# Designing a minibinder for a Bacteroides finegoldii alpha/beta hydrolase

How does a small protein grip a site that mixes a β-strand, nonpolar side chains and charged helical surfaces? Backbone groups need hydrogen-bond partners, nonpolar groups need a matching shape, and charges are costly to remove from water. That is the problem our target, an alpha/beta hydrolase from Bacteroides finegoldii, sets for an 80-residue minibinder.

Target sequence, possibly a single domain: MPNGNPEVPVSDACEAMRYIRAHTEEWNIIPDSIGVMGSSAGGHLASTIATHASAKLRPAFQILLYPVITMEEKNAHKGSKKQFLGENPDEKLVKRYSNELQVDKRTPGAFIALSGNDQSVKPIHSENYHKALRRLGIASEMHIYSSGKHGWVYNKRPFVQRAEMMEDLENWLMTL

Starting binder: SRRIDLLVAGEPEDGLRRFLRALREEFPRIRIRAFLLVSTSSDDDRRRVTLYDFDAETGEVIEIDIDSDDDGVRVRVRRL

Here is the predicted structure of the unmutated complex.
Amino acid sequence: MPNGNPEVPVSDACEAMRYIRAHTEEWNIIPDSIGVMGSSAGGHLASTIATHASAKLRPAFQILLYPVITMEEKNAHKGSKKQFLGENPDEKLVKRYSNELQVDKRTPGAFIALSGNDQSVKPIHSENYHKALRRLGIASEMHIYSSGKHGWVYNKRPFVQRAEMMEDLENWLMTL
Amino acid sequence: SRRIDLLVAGEPEDGLRRFLRALREEFPRIRIRAFLLVSTSSDDDRRRVTLYDFDAETGEVIEIDIDSDDDGVRVRVRRL
């Protein structure tokens, strides 16, 4: 866990991407085709890589499952914000890691899936990220399911729309 | 078939591992390989990044331990 130093988890992710890209021939990977995926707080890290990484390390696409996105006070997931940015982050740090504010022309396209009844990470996180991508003409596909709440990737509880989500994801991956 | 390579940000919990296996098993048109990023901080100067390689055909998990400090990057690869 980052203990309020966001550069640590971001640096770790960049080192991982650098290592994978250095071994693409050995592993039969197309170097510029590696995507990033994350759920919840992992979705924040995934989208941070997508918005902050240099051209050499930028993922080709992002898959975001009920992701944390904004760190802005109004809508932030408080636990994730405290853990990633610390107790009292200054405004510049908050904006730097509010990923809906960091989308630019180089940000890769996204598949975003979330539940409209999520009370842990508010749907506005995904909605505003999707808007930011679309304003710059970046491909973004967003699915808001009526059930499931938060955390259905990890939970053994039935997510009644899981089959639909999996089919949507496979279909989207086929478009890449 | 289409090959998809992913760097996955998340904790290496049974739920996430089950989901990654589901991606591999439930997509007949796509072969997914996932490198699960696990960051384990030790002390101030050393970072450890563990990557898991989930191959749909073998089911093998490859732990890639990346240790970087001021002197450079050291990498160890271990099959689990």

All the complexes here are computer models, and every binding outcome is predicted from them rather than measured. Each candidate carries edits to the binder and is compared with the parent sequence, the best design so far. Edits are carried forward only when they improve on it.

1. Does p.Leu16Met/p.Ser39Pro impair binding to the target? Result: No; predicted binding is left intact. In the binder's helix, Met16 keeps leucine's contact with target Tyr154 and adds Val153. In a binder loop, Pro39 gives up serine's hydrogen bond to target Asp12. The gain and loss may cancel, or both may be minor.

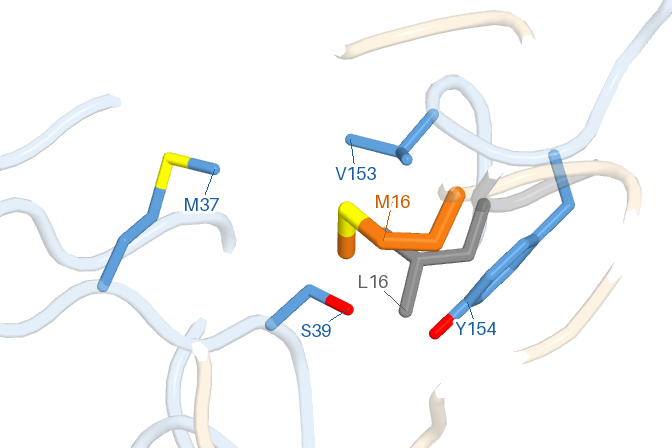
The p.Leu16Met edit, with the old side chain gray, the new one orange, and target Met37, Ser39, Val153 and Tyr154 blue. These views use one predicted model apiece and draw its polar contacts as dashes; some don't hold up in repeat predictions, and the text doesn't count them.

2. Does p.Arg3Lys/p.Arg29Thr weaken the interaction between binder and target? Result: No, the modelled interaction is essentially unaffected. Binder Lys3 gains a hydrogen bond to the backbone of target Asn28, while binder loop position 29 loses its salt bridge to target Glu170 and hydrogen bond to Asn171. Those polar links seem dispensable, perhaps because water competes for them.

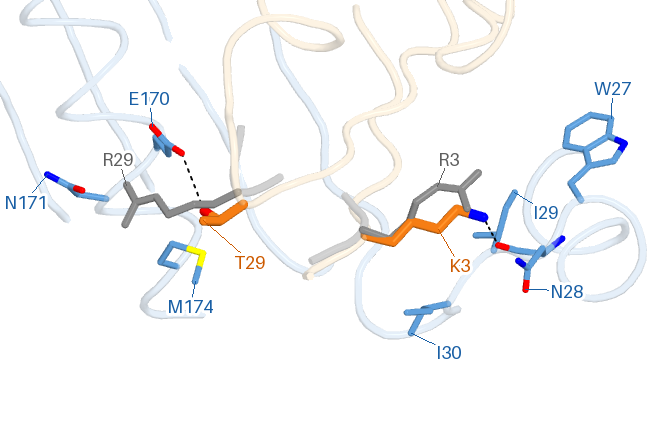
The p.Arg3Lys/p.Arg29Thr edits with target Trp27, Asn28, Glu170, Asn171 and Met174.

3. Does p.Phe19Val/p.Arg33Leu weaken or strengthen binding? Result: It greatly weakens predicted binding. In the parent, binder Phe19 reaches from the helix into a nonpolar patch including target Met37, Val153 and Met166, and binder Arg33, on the second strand, hydrogen-bonds to the backbone of target Trp27. The candidate cannot be placed reliably, so its contacts are unknown and neither edit can be singled out.

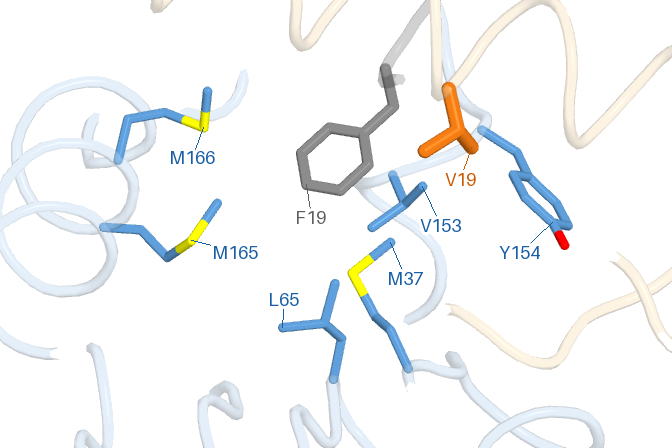
The p.Phe19Val edit, laid onto the parent's pose, with target Met37, Leu65, Val153 and Met166.

4. Does p.Leu6Lys/p.Leu7Ile impair binding? Result: Yes, predicted binding is severely impaired, and no dependable arrangement emerges. Both leucines belong to the binder's first strand, which pairs with a target strand. Binder Leu6 ordinarily rests against target Phe61 and Ile63, where a charge would probably be costly to bury. The branching of isoleucine next door may also disturb the fit.

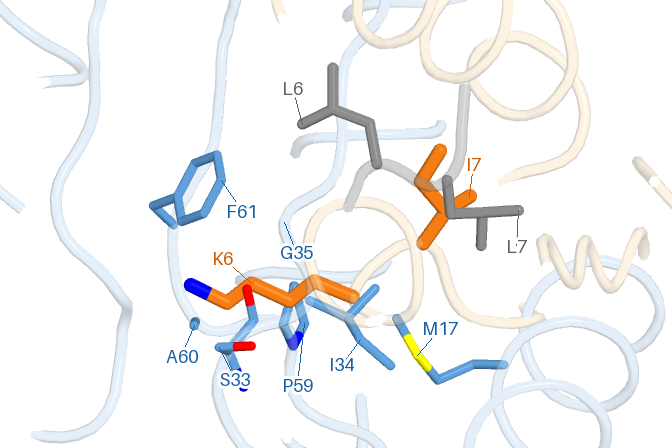
The p.Leu6Lys/p.Leu7Ile edits, laid onto the parent's pose, with target Met17, Gly35 and Phe61.

5. Does p.Ala9Leu/p.Gly15Arg weaken the interaction? Result: No, the modelled interaction tightens, and this candidate becomes the parent sequence. On the first strand, binder Leu9 keeps the backbone bond to target Met37 and the contact with Leu45, and now reaches Ala13, Val36 and Ala46. Binder Arg15 lies against target Tyr154, and binder Glu11 gains hydrogen bonds to target Ser39. Fuller packing plausibly helps, though the two edits cannot be separated.

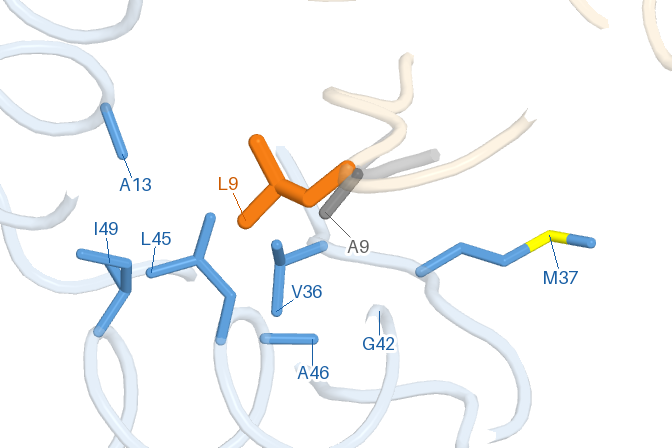
The p.Ala9Leu edit with target Ala13, Val36, Leu45 and Ala46.

6. Does p.Arg33Ile/p.Ile66Thr weaken or strengthen binding? Result: It weakens computed binding sharply. Binder Ile33 touches target Ile29 but loses arginine's packing and hydrogen bond with Trp27. On the fourth strand, the smaller, more polar binder Thr66 lets go of target Tyr19. Losing either aromatic partner could account for the decline.

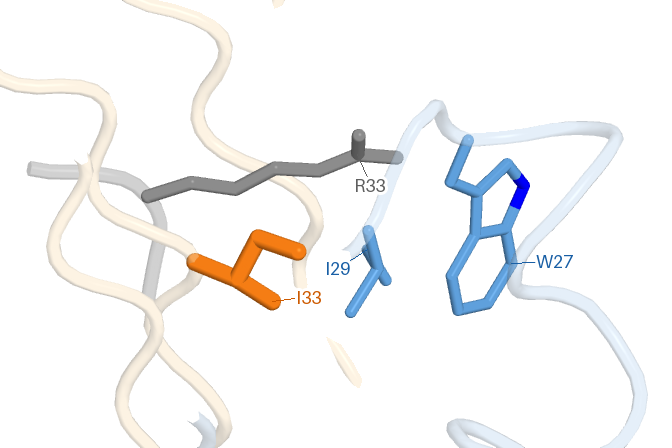
The p.Arg33Ile edit with target Trp27 and Ile29.

7. Does p.Glu11Asp/p.Glu26Asp impair binding? Result: No; binding is predicted to hold. Both acids become one carbon shorter. Binder Asp26 still forms a salt bridge with target Arg162, whereas binder Asp11 loses the hydrogen bonds to target Ser39 and Tyr154, which suggests that those bonds contribute little.

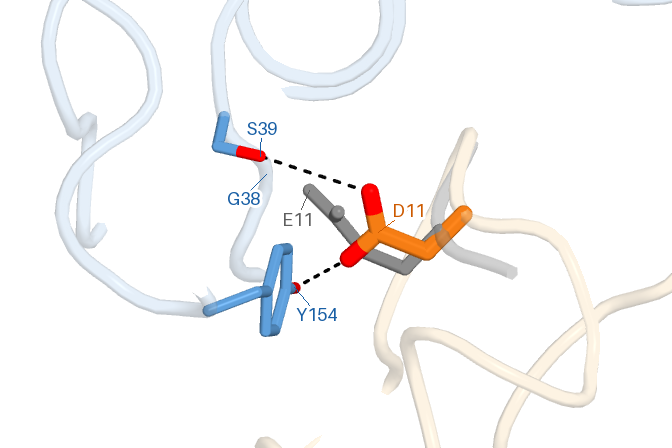
The p.Glu11Asp edit with target Gly38, Ser39 and Tyr154.

8. Does p.Ile4Val/p.Asp53Lys weaken the interaction? Result: No, the computed interaction hardly changes. Binder Val4, on the first strand, loses target Phe61 but keeps Leu173, and binder Lys53, on the third, picks up target Trp27. A smaller nonpolar side chain appears adequate at position 4.

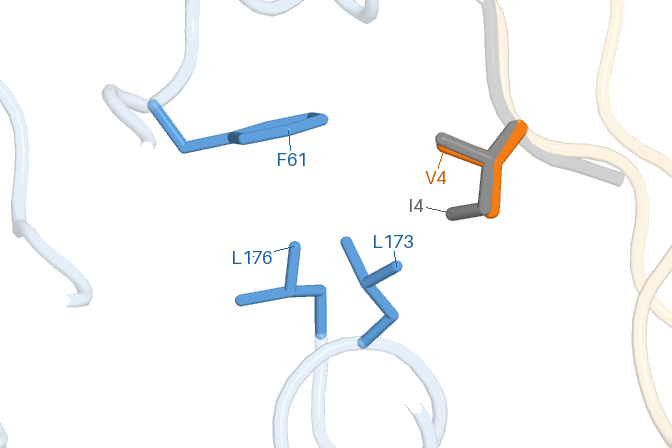
The p.Ile4Val edit with target Phe61, Leu173 and Leu176.

9. Does p.Ile4Thr/p.Val8Ala weaken or strengthen binding? Result: It weakens predicted binding drastically, leaving no trustworthy model of the complex. Threonine is about the size of the tolerated valine, so the trouble may be a hydroxyl facing target Phe61 and Leu173. Binder Val8 only grazes target Met37 in the parent, but alanine could also destabilize the pairing strand.

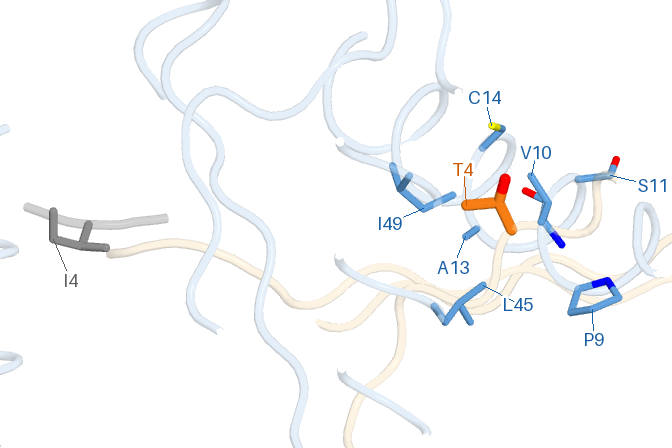
The p.Ile4Thr edit, laid onto the parent's pose, with target residues including Val10, Ala13, Leu45 and Ile49.

10. Does p.Asp5Ser/p.Arg33Asn impair binding? Result: Yes, modelled binding is impaired. Binder Ser5 extends the backbone pairing to target Ser33 and trades contact with Ile29 for Ile34. The short binder Asn33, however, scarcely reaches target Trp27 and loses the hydrogen bond. This again points to a role for binder Arg33, without clearing the serine.

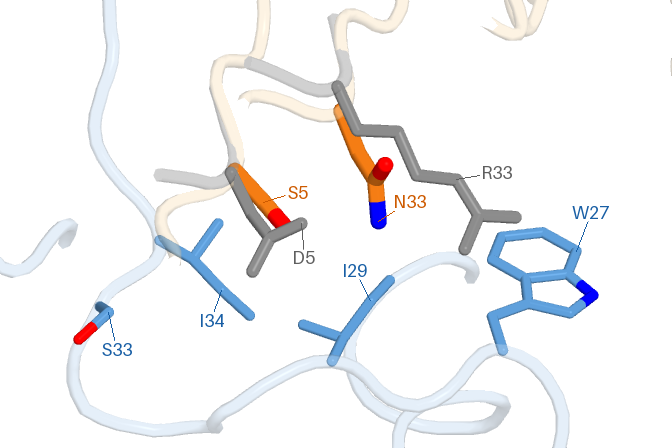
The p.Asp5Ser/p.Arg33Asn edits with target Trp27, Ile29, Ser33 and Ile34.

11. Does p.Leu6Phe/p.Leu51Lys weaken the interaction? Result: Yes, the predicted interaction is much weaker. Binder Phe6 stays against target Phe61 but loses Ile63, and binder Lys51, on the third strand, gives up leucine's contact with target Ala16. Binder Arg33 also stops packing against target Trp27. An ill-fitting ring, a charge on a nonpolar face, or both may be responsible.

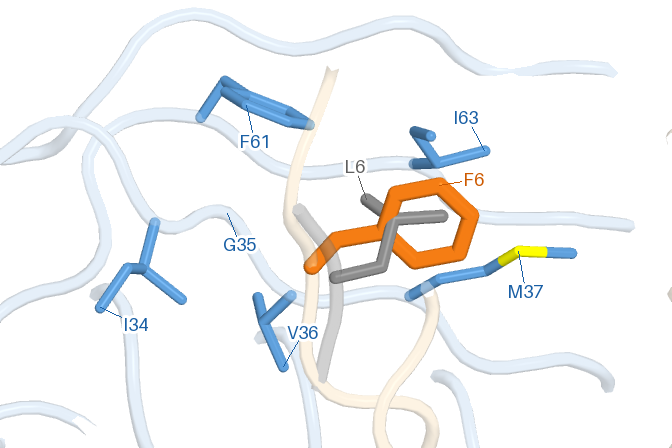
The p.Leu6Phe edit with target Gly35, Met37, Phe61 and Ile63.

12. Does p.Ile30Val/p.Phe35Ala weaken or strengthen binding? Result: It weakens computed binding. Binder Val30 keeps its loop's contacts with target Glu170, Leu173 and Met174. On the second strand, binder Phe35 spans target Ile20, Trp27 and Ile29, whereas alanine merely brushes Ile20. The missing ring is the likelier cause.

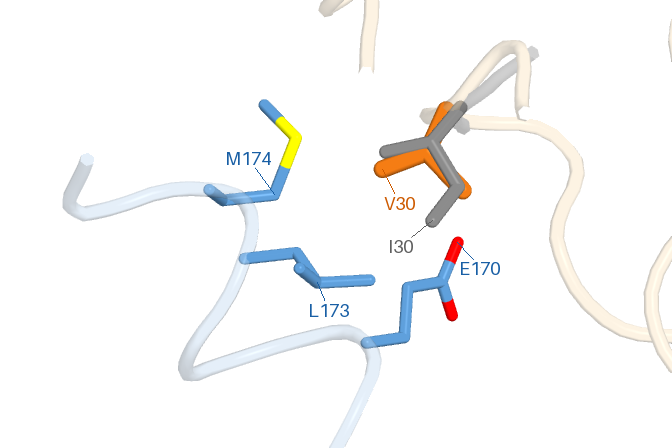
The p.Ile30Val edit with target Glu170, Leu173 and Met174.

13. Does p.Leu9Ile/p.Glu26Arg impair binding? Result: No; expected binding is preserved. Binder Ile9 loses target Ala13 but retains Val36, Leu45, Ala46 and the backbone bond to Met37. Reversing the charge at binder position 26 removes the salt bridge to target Arg162, so that pairing appears optional.

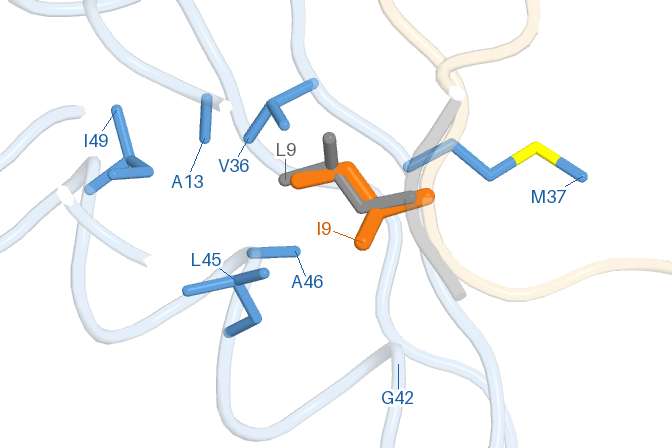
The p.Leu9Ile edit with target Val36, Met37, Leu45 and Ala46.

14. Does p.Glu11Arg/p.Arg29Gln weaken the interaction? Result: Yes, it weakens the modelled interaction. Binder Arg11 loses the hydrogen bonds to target Ser39 and Tyr154, and binder Gln29 loses the links to target Glu170 and Asn171. Candidates 2 and 7 tolerate similar losses separately, so the cost may come from combining them, or from the new positive charge at position 11.

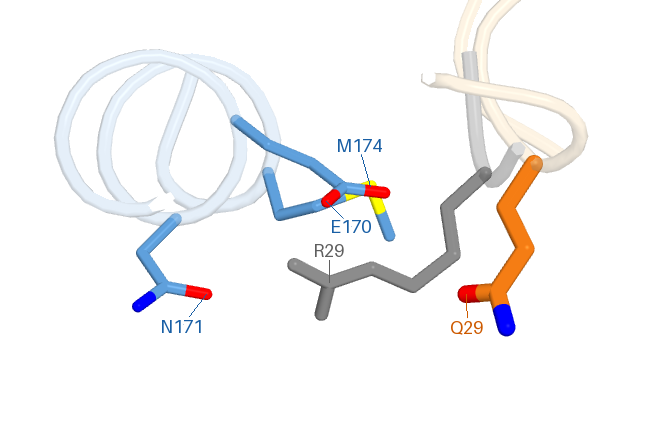
The p.Arg29Gln edit with target Glu170, Asn171 and Met174.

15. Does p.Ile4Val/p.Leu9Thr weaken or strengthen binding? Result: Neither; predicted binding is steady. Binder Val4 again keeps target Leu173. Binder Thr9 packs less widely than leucine, but its hydroxyl bonds to the backbone of target Met37 and Gly42. A polar group that finds partners can apparently make up for lost packing.

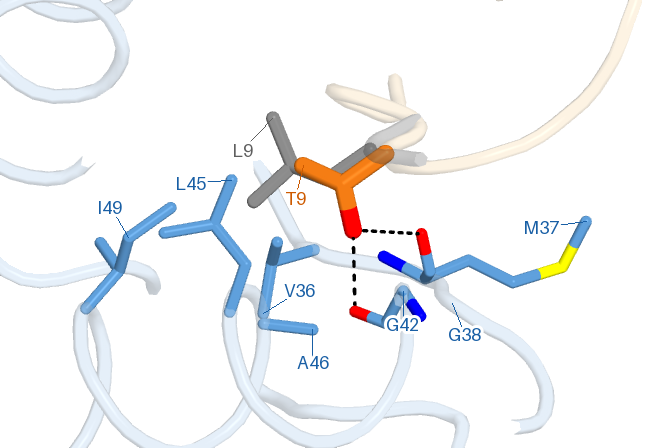
The p.Leu9Thr edit with target Met37, Gly42 and Leu45.

16. Does p.Phe19Ile/p.Arg47Lys impair binding? Result: No, it improves predicted binding, and this candidate becomes the parent sequence. Binder Ile19 gives up target Met37, Val153 and Met166 but keeps Tyr154, which binder Arg18 and Ala22 now also touch. On the third strand, binder Lys47 keeps the hydrogen bond to target Ser11 and loses the salt bridge to Asp12. The helix may sit more comfortably against the tyrosine, but the contacts do not fully explain the gain.

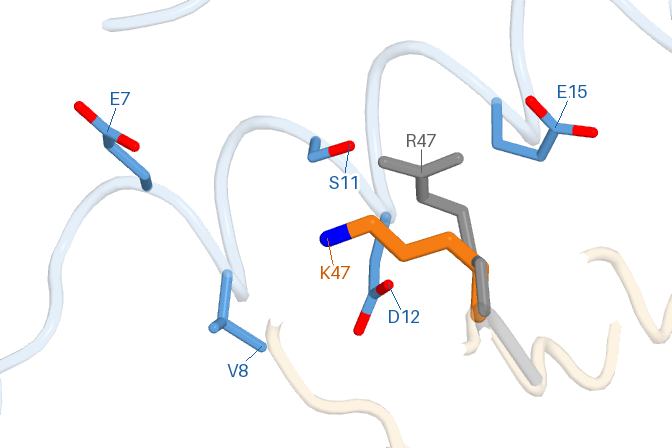
The p.Arg47Lys edit with target Ser11, Asp12 and Glu15.

17. Does p.Asp5Thr/p.Leu16Glu weaken the interaction? Result: Yes, the computed interaction weakens. Binder Thr5, like serine earlier, adds a backbone bond to target Ser33, while binder Leu6 loses contact with target Gly35. Binder position 16 has no lasting target contact before or after. The contacts offer no clear cause, and extra strand pairing evidently does not guarantee a benefit.

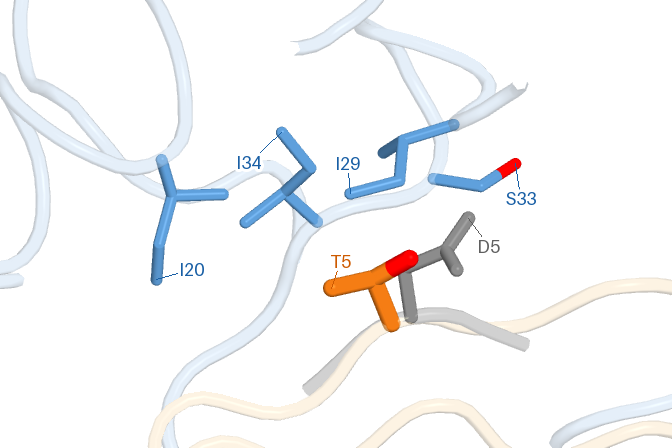
The p.Asp5Thr edit with target Ile20, Ile29, Ser33 and Ile34.

18. Does p.Leu9Met/p.Ile66Ser weaken or strengthen binding? Result: It weakens predicted binding. Binder Met9 keeps target Leu45 and Ala46 and exchanges Ala13 for Val36, while binder Ser66 loses target Tyr19. Because position 9 accepts varied side chains, and candidate 6 also loses this tyrosine, the serine is the stronger suspect.

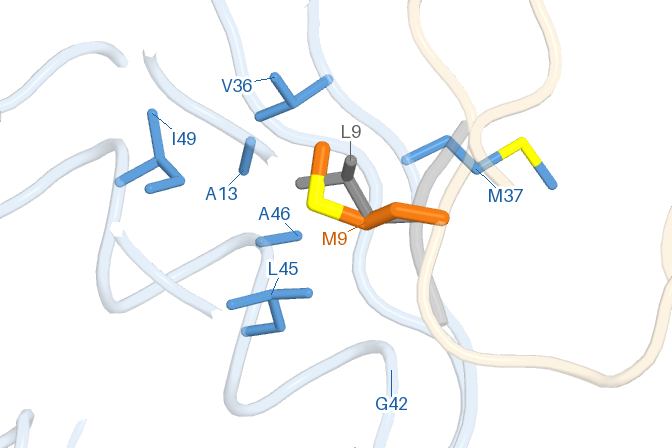
The p.Leu9Met edit with target Ala13, Val36, Leu45 and Ala46.

The best design overall is candidate 16, which carries p.Ala9Leu/p.Gly15Arg/p.Phe19Ile/p.Arg47Lys. It is predicted to bind far better than the starting design, and its interface is modelled with confidence.

Final binder: SRRIDLLVLGEPEDRLRRILRALREEFPRIRIRAFLLVSTSSDDDRKRVTLYDFDAETGEVIEIDIDSDDDGVRVRVRRL

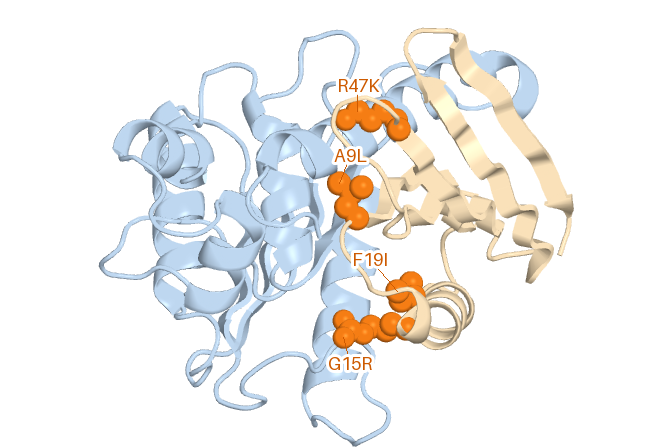
The whole final complex, with the target pale blue, the binder pale orange, and side chains that differ from the start as orange spheres.

What, then, does this target want from a binder? Since the edits come in pairs, each positional preference is an inference. The predictions favor a first strand that pairs with the backbone of target Gly35 and Met37 and presents aliphatic side chains: isoleucine or valine at binder position 4, and leucine at 6 and 7. Binder position 9 does comparably well with leucine, isoleucine or a hydrogen-bonded threonine.

They also favor covering the target's aromatic residues. Binder Arg33 and Phe35 engage target Trp27, binder Ile66 meets target Tyr19, and a binder helix bearing Arg15 and Ile19 rests on target Tyr154. The salt bridges from binder positions 26, 29 and 47 each seem expendable.

The predictions disfavor shortening binder Arg33, removing the ring at 35, or putting small polar residues at 66. With less certainty, they argue against charge or an aromatic ring at 6, lysine at 51, threonine at 4, serine or threonine at 5, and giving up the polar contacts of 11 and 29 together.